# Editing an antibody against a DUF1311 domain-containing protein

Target, a DUF1311 domain-containing protein: MRAYILTIALALSTSSSFAVSTCDSMPTKNQRMDCWSNLIGDYQREAEEYAFAVQESKKVPANVKHAVEEKHQAISNDANARCRKDELGYPENTCYIQQIQMFKDFTYKQTSKFGVPDKRLN

Starting antibody Fv, each chain numbered sequentially: VH: EVQLVQSGAEVKKPGESLKISCKGSGYNFTYYKIGWVRQMPGEGLEWLGIILPGSGLKKYSPSFQGQVTISVDKSINTAYLHWSSLKASDTAMYFCARQPFLGGVKPPPDEDPAPWGQGTLVTVSS VL: EIQMTQSPSTLSASVGDRVTITCRASQSVYNNVAWYQQKPGKAPKLLIYKASNLQSGVPSRFSASGSGTEFTLTISGLQPDDFATYYCQQFGLTPSAFGQGTKVEIK

The two are predicted to dock like this:
């Protein structure tokens, strides 16, 4: 049977995780800092766009809009509560990005049935 | 270091168009929302709307929907507030501000600077 | 849209007094509230962010607390420089909203 194809599909699904790994691989401290800043900014923008798409939907019920907004507002507090801290006391970058991803997953689960486009990857 | 610098005061007549600007510097402009705030003479602060510069996504206060346009030119790190036809009731001080809680790098133990522009006085009279 | 109801609208106090300003949100905004001081002709100055965190350079006589729907700003030991108008703002939901303001007058 065609068991040989399974490993290829996993490599294509890791674009966001690949970008996170690439930041730590940059050769200079400034390049690593810039990479992390841009990546965190991209994830934050994606979360904002998803939350905004939910708010602007005419099909999403008000209680669902409220739940998504509450989850969106909670990202920073959740990161502070859940994440290992770096030497300066901030949530580590990868864990913070994971909190944003969890928000996007929550938003998908709550809103896809109302026709909100899936923005988990973009 | 982190700054918002607004365009200068304007004296206009009713019916004229106007576009005022807010230039951000010292940070990644696309990561933070820019909000616009109005203060009419002797009055409190009123939130007009917000824009996320990376995508151009914006939301207006219901009171201002259709009365003013918020826009951005991210190639020059600048946000705009635009009237196609000014009214005397548009006379006010206008501020831009970077929203302090969201849209940035994860919060450090020290502060988010959360800058405000210096304000742009718009006077509309015949 | 969230209503931010700020009270009192005007407050008269003497130097040295403890004053408290309250802000109530019509629905939960978690800790996404800021407090500002504004003097005539100037941009608002951030005093408190995330409901309770004192901004750098703000005197320690300023403090704030609250979460959810109820928020307070306290000035312990009012000084002549504190004569100004104070605003709360919620950033938790879009559209954002300010309270109506509290004018603090030194008596």
């Amino acid at each position: 049977m065609r068991a040989y194809i399974l490993t290829i599909a996993l490599a294509l699904s890791t674009s966001s995780s690949f970008a996170v790994s690439t930041c730590d691989s940059m050769p200079t401290k400034n390049q690593r800092m810039d990479c992390w800043s841009n990546l965190i900014g991209d994830y934050q923008r994606e979360a904002e766009e998803y939350a905004f798409a939910v708010q602007e939907s005419k099909k999403v019920p008000a209680n669902v809009k409220h739940a998504v907004e509450e989850k969106h507002q909670a990202i920073s507090n959740d990161a502070n509560a859940r994440c290992r801290k770096d030497e300066l006391g901030y949530p580590e970058n990868t864990c913070y990005i994971q909190q944003i991803q969890m928000f996007k997953d929550f938003t998908y689960k709550q809103t896809s049935k109302f026709g909100v486009p899936d923005k988990r990857l973009n | 270091e982190v700054q918002l610098v607004q365009s200068g005061a304007e004296v206009k007549k009713p019916g004229e168009s106007l576009k005022i600007s807010c230039k951000g510097s010292g940070y990644n402009f696309t990561y933070y929302k820019i909000g616009w705030v109005r203060q009419m003479p002797g009055e409190g602060l009123e939130w007009l709307g917000i824009i996320l510069p990376g995508s151009g996504l914006k939301k207006y206060s219901p009171s201002f929907q259709g009365q003013v346009t918020i826009s951005v030119d991210k190639s020059i790190n600048t946000a705009y507030l635009h009237w196609s036809s000014l009214k005397a009731s548009d006379t006010a001080m206008y501020f831009c501000a970077r929203q302090p809680f969201l849209g940035g790098v994860k919060p450090p133990p020290d502060e988010d600077p959360a800058p405000w522009g210096q304000g742009t006085l718009v006077t509309v009279s015949s | 849209e969230i209503q931010m109801t700020q009270s009192p609208s005007t407050l008269s106090a003497s130097v040295g007094d403890r004053v408290t300003i309250t802000c109530r949100a019509s629905q939960s905004v978690y800790n996404n509230v800021a407090w500002y001081q504004q003097k005539p002709g100037k941009a608002p100055k951030l005093l408190i962010y995330k409901a309770s965190n004192l901004q750098s350079g703000v005197p320690s006589r300023f403090s704030a607390s609250g979460s959810g729907t109820e928020f307070t700003l306290t000035i312990s030991g009012l000084q002549p420089d504190d004569f100004a108008t104070y605003y709360c703002q919620q950033f938790g939901l879009t559209p954002s909203a300010f309270g109506q303001g509290t004018k603090v007058e030194i008596k």

All structures and binding outcomes here come from computation, not measurement.

## Design 1: heavy V105I, D112N, A114G

Q: In CDR-H3, heavy V105 grazes target S37, I40 and Q44, while heavy D112 and A114 make no lasting contact. What do these edits do?

A: Predicted binding is greatly improved, and this becomes the baseline. Heavy I105 packs against target S76, P91 and Y96; the other two positions stay uninvolved. The larger side chain may fill space better, though no edit is isolated.

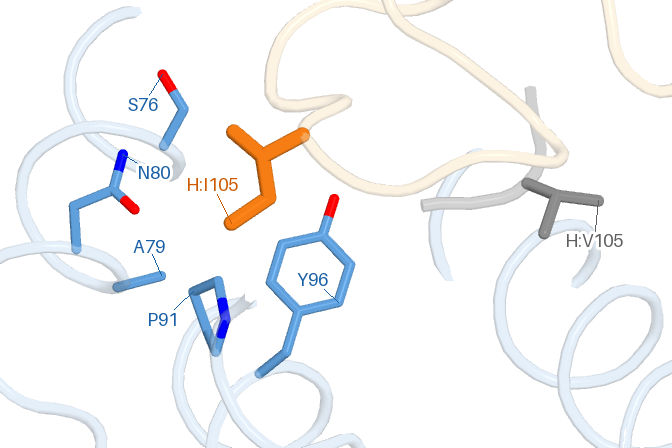
Heavy V105I (old side chain gray, new orange) with target S76, P91 and Y96 (blue). Here and below, any dashes link polar atoms that lie close in one sampled model; the text follows the consensus of the predictions, so the two can differ.

## Design 2: heavy L102F, I105V, G114N

Q: Heavy L102 packs against target H72 and Q73, its backbone hydrogen-bonding to target E48. Heavy I105 has its new packing, and heavy G114 has none. What follows?

A: A much weaker binder is expected, so the baseline stays. The pose changes, and none of the edited residues holds a contact. Altering two packing residues together may unseat the loop.

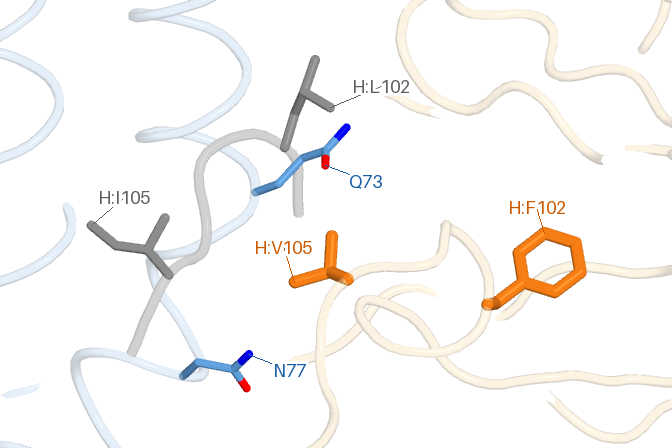
Heavy L102F and I105V with target Q73 and N77.

## Design 3: light V29T

Q: Light V29, in CDR-L1, only brushes target Q73. Does a polar residue of similar size matter?

A: Predicted binding is improved, giving a new baseline. Light T29 makes no steady contact, but light Y30 gains a hydrogen bond to target H66 and packing against target E69. The benefit is probably indirect.

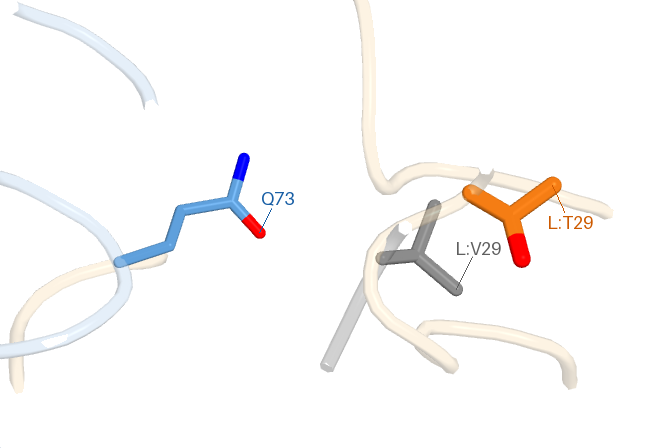
Light V29T with target Q73.

## Design 4: heavy F101W, L102Q, G103I

Q: Heavy F101 lies against target Q44, R45 and E48. The backbones of heavy L102 and G103 hydrogen-bond to target E48, the glycine also to target H72 and Y96. How does replacing all three fare?

A: Predicted binding is sharply reduced, and the edits are dropped. The new side chains still pack, but those backbone bonds vanish and heavy W101 misses target R45. The loop's backbone fit probably suffers.

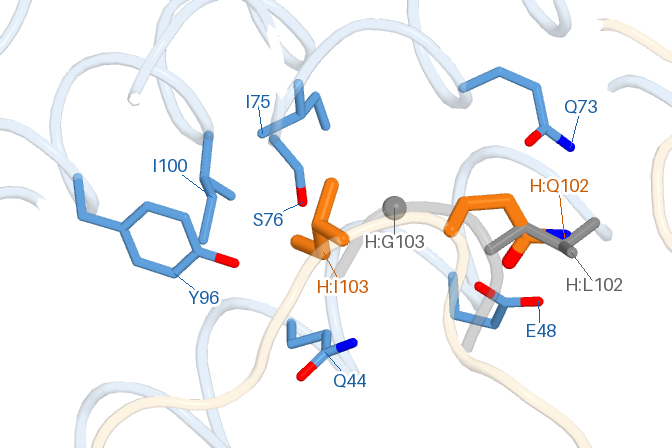
Heavy G103I and L102Q with target Q44, E48, Q73 and I75.

## Design 5: heavy P107V

Q: Heavy P107, in CDR-H3, has no stable target contact. What does valine do here?

A: This design is expected to be a far weaker binder and is set aside. Heavy V107 merely skims target S37 and Q44. The contacts explain little; proline may help shape the loop in this setting.

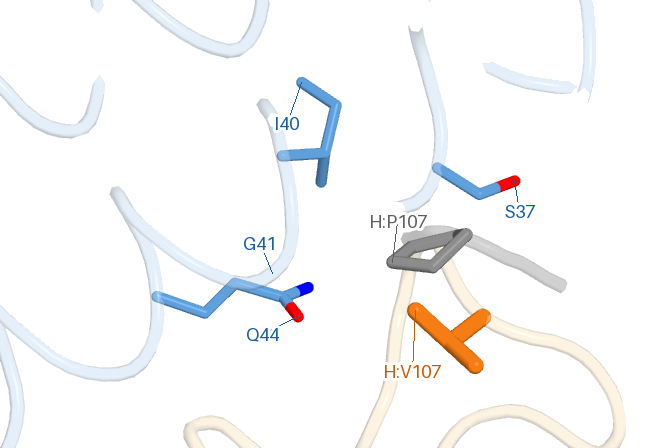
Heavy P107V with target S37, I40, G41 and Q44.

## Design 6: heavy K106Y

Q: Heavy K106 forms a salt bridge with target D86, hydrogen-bonds to target N93 and the P91 backbone, and packs against target Y96. How does tyrosine compare?

A: Predicted binding is greatly reduced, so lysine stays. Heavy Y106 only grazes target Y90 and P91. A rigid ring apparently cannot settle where the flexible lysine reaches.

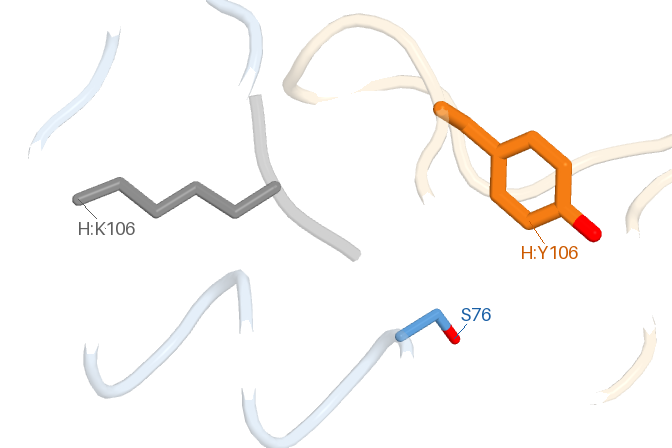
Heavy K106Y with target S76.

## Design 7: heavy P107V, light V33L and P95T

Q: Heavy P107, light V33 (CDR-L1) and light P95 (CDR-L3) all lack steady contacts. What happens when they change together?

A: A stronger binder is expected, and all three edits enter the baseline. Heavy V107 packs against target Y90. The edited light residues remain uninvolved, but light L93 gains packing against target E48 and A51. Since heavy P107V alone fares poorly, the light edits may reposition the loops to accommodate it.

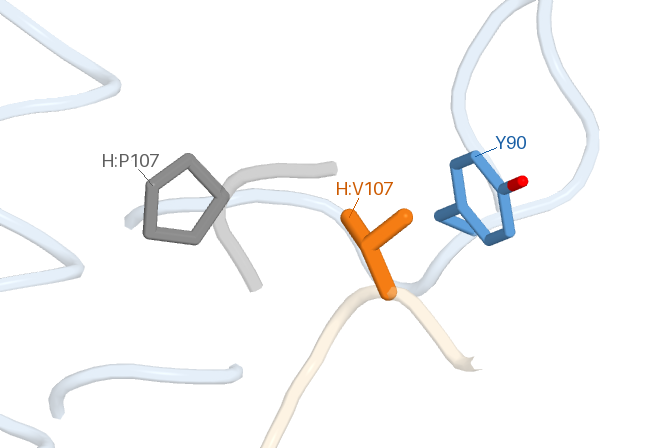
Heavy P107V with target Y90.

## Design 8: heavy Y31N, L52A, K106F

Q: Heavy Y31 (CDR-H1) packs against target N38, G41 and D42, hydrogen-bonding to the first and last. Heavy L52 (CDR-H2) covers target E49 and F52, and heavy K106 still pairs with target D86. What is the effect?

A: Predicted binding is much reduced, and the baseline holds. Heavy N31 and A52 scarcely reach the target, while heavy F106 lies against target S37, I40, G41 and Q44 without polar bonds. Any of these losses could contribute.

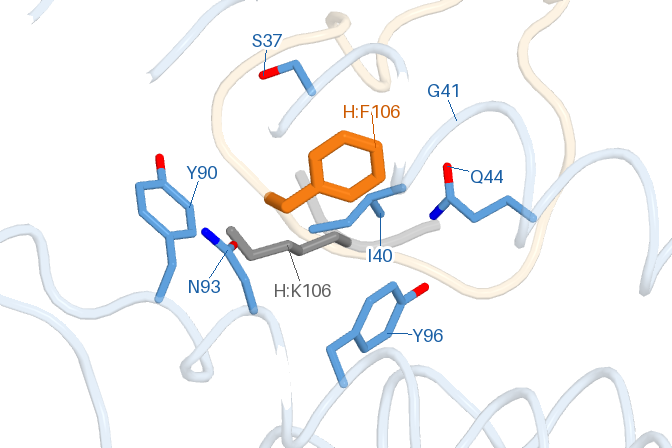
Heavy K106F with target S37, I40, G41 and Q44.

## Design 9: heavy Y31F

Q: Heavy Y31 both packs and hydrogen-bonds at target N38 and D42. Does its hydroxyl matter?

A: Predicted binding is essentially unchanged, and tyrosine is retained. Heavy F31 loses the hydrogen bonds but keeps the packing, suggesting that the ring does most of the work.

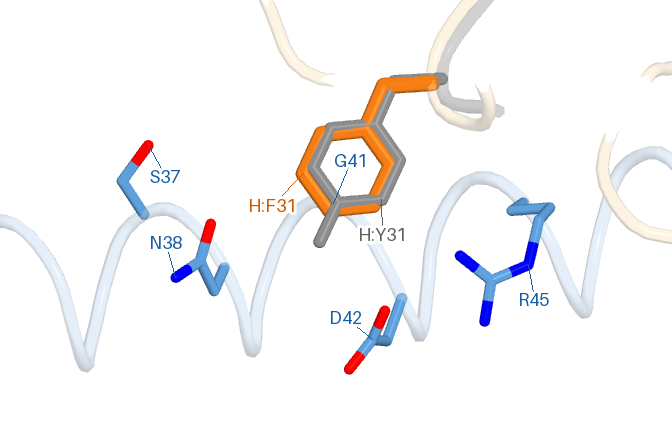
Heavy Y31F with target N38, G41 and D42.

## Design 10: heavy Y31H, G104V, K106V

Q: Alongside heavy Y31 and K106, with their packing and polar bonds, this changes heavy G104, whose backbone hydrogen-bonds to target Y96. What results?

A: Predicted binding stays about level, so the baseline remains. Heavy H31 keeps ring packing and bonds to target D42. Heavy V104 adds packing against target Q44 and I75, and heavy V106 against target S76 and Y96. These contacts may offset the lost salt bridge, which is evidently dispensable here.

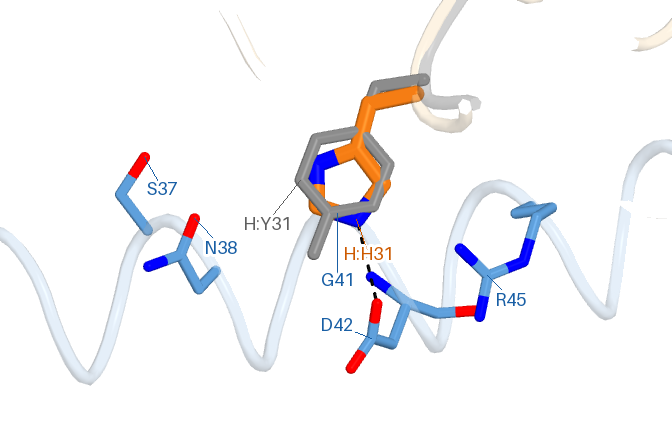
Heavy Y31H with target N38, G41 and D42.

## Design 11: heavy S55D, G103Q, G104T

Q: Heavy S55 (CDR-H2) hydrogen-bonds to target E49, while the backbones of heavy G103 and G104 bond to target E48 and Y96, respectively. How do larger polar residues fare?

A: Little change in binding is predicted, and nothing is carried forward. Heavy D55 gains a salt bridge with target K119 but sits near the like-charged target E49. Heavy Q103 hydrogen-bonds to target Q73 and S76, and heavy T104 packs against target Q44. Gains and losses plausibly cancel.

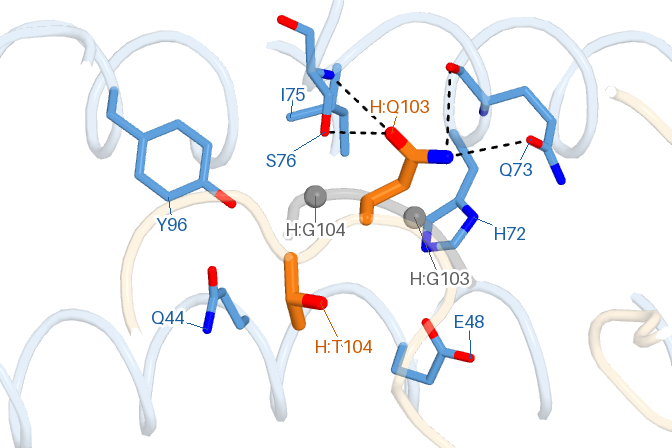
Heavy G103Q and G104T with target Q44, Q73 and S76.

## Design 12: heavy F101L and K106F, light T94Y

Q: Heavy F101 spans target Q44, R45 and E48, and heavy K106 reaches target D86. Light T94 (CDR-L3) packs against target F52, Q55 and E56, hydrogen-bonding to the last. What do the swaps do?

A: The design is expected to be a much weaker binder and is discarded. Heavy L101 loses target E48, light Y94 loses target E56, and heavy F106 makes only glancing contact. Aromatics again seem ill suited to heavy 106, though the blame may be shared.

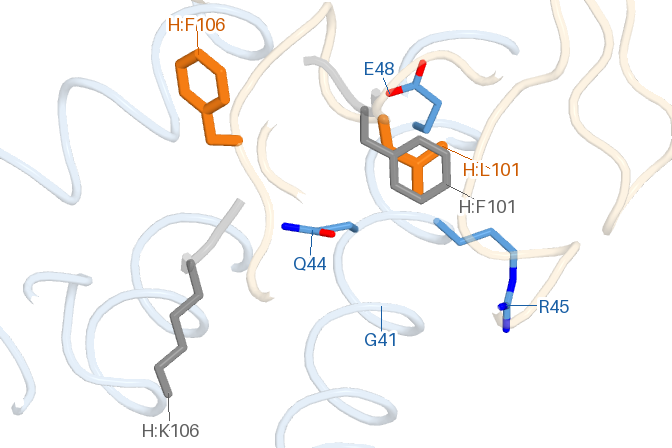
Heavy K106F and F101L with target G41, Q44, R45 and E48.

## Design 13: heavy L57T

Q: Heavy L57, in CDR-H2, rests against target E49 and F52. What does a smaller residue change?

A: Predicted binding is roughly unchanged, and leucine stays. Heavy T57 touches only target F52, so the packing against target E49 seems expendable.

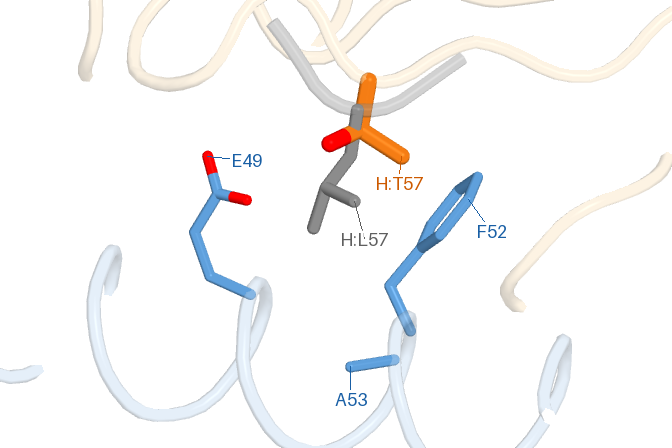
Heavy L57T with target E49, F52 and A53.

## Design 14: heavy S55N and K58I, light T94Q

Q: Heavy S55 bonds to target E49 through side chain and backbone, heavy K58 brushes target F52, and light T94 packs and bonds at target E56. How does this combination fare?

A: Predicted binding is greatly reduced, leaving the baseline in place. Both new amides keep a hydrogen bond, and heavy I58 still only brushes the target. However, heavy N55 loses the backbone bond, and light Q94 and heavy K59 stop packing against target E56. The fit along this helix may loosen.

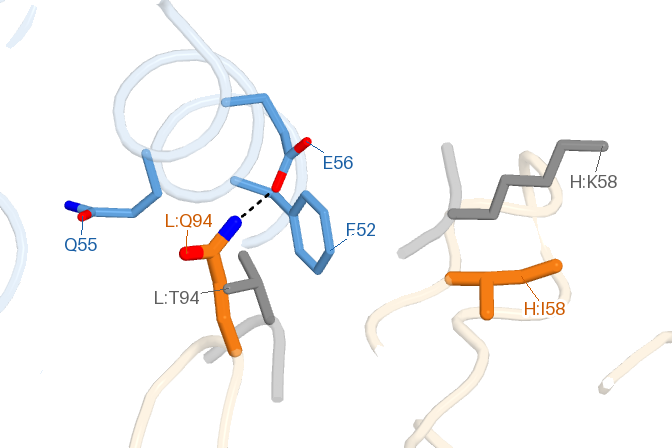
Light T94Q and heavy K58I with target F52, Q55 and E56.

## Design 15: heavy L57Y

Q: What if heavy L57, against target E49 and F52, becomes a larger aromatic?

A: Predicted binding is about the same, so the edit is not kept. Heavy Y57 adds packing against target A53 and a hydrogen bond to target K119. Like threonine, it suggests a tolerant position.

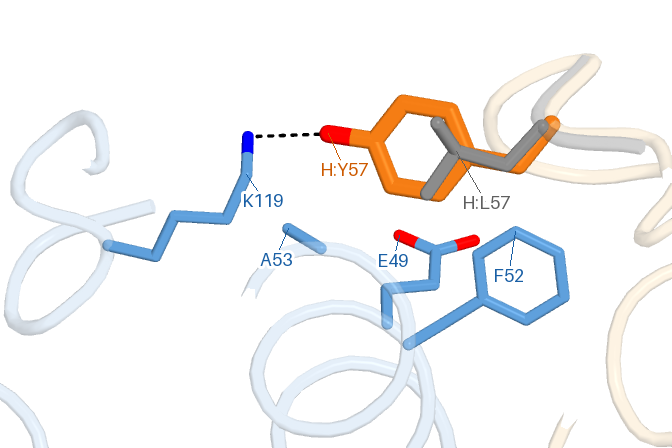
Heavy L57Y with target E49, F52, A53 and K119.

## What this target wants

Design 7 is the best overall and is expected to be a far stronger binder than the start. It carries heavy V105I, P107V, D112N and A114G, with light V29T, V33L and P95T.

Its sequence: VH: EVQLVQSGAEVKKPGESLKISCKGSGYNFTYYKIGWVRQMPGEGLEWLGIILPGSGLKKYSPSFQGQVTISVDKSINTAYLHWSSLKASDTAMYFCARQPFLGGIKVPPDENPGPWGQGTLVTVSS VL: EIQMTQSPSTLSASVGDRVTITCRASQSTYNNLAWYQQKPGKAPKLLIYKASNLQSGVPSRFSASGSGTEFTLTISGLQPDDFATYYCQQFGLTTSAFGQGTKVEIK

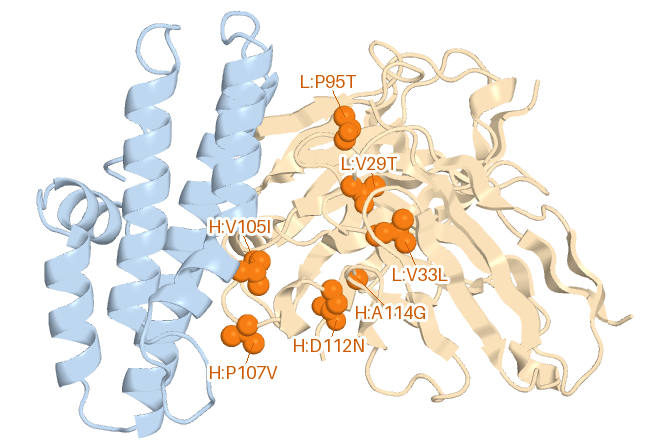
The final complex, with the target pale blue, the binder pale orange and changed side chains as orange spheres.

The predictions favor a CDR-H3 whose backbone hydrogen-bonds to target E48, S76 and Y96. The best design holds phenylalanine at heavy 101, leucine at 102 and isoleucine at 105, although none is tested alone. Lysine suits heavy 106, reaching target D86 and N93, and valine is tolerated there alongside other edits. Valine at heavy 107 is favored only with the accompanying light edits.

Around that loop, the predictions favor a ring at heavy 31 against target N38, G41 and D42, and threonine at light 29 beside the contact residue light Y30. The best design also keeps heavy K33 and K59 paired with target E48 and E56, heavy L52 and light L93 against target F52, and small hydroxyl residues at heavy 55 and light 94. Heavy 57 accepts varied sizes.

The predictions argue against aromatics at heavy 106 and, less certainly, against replacing heavy F101, heavy L102 or light T94. Extra contacts alone do not ensure better predicted binding.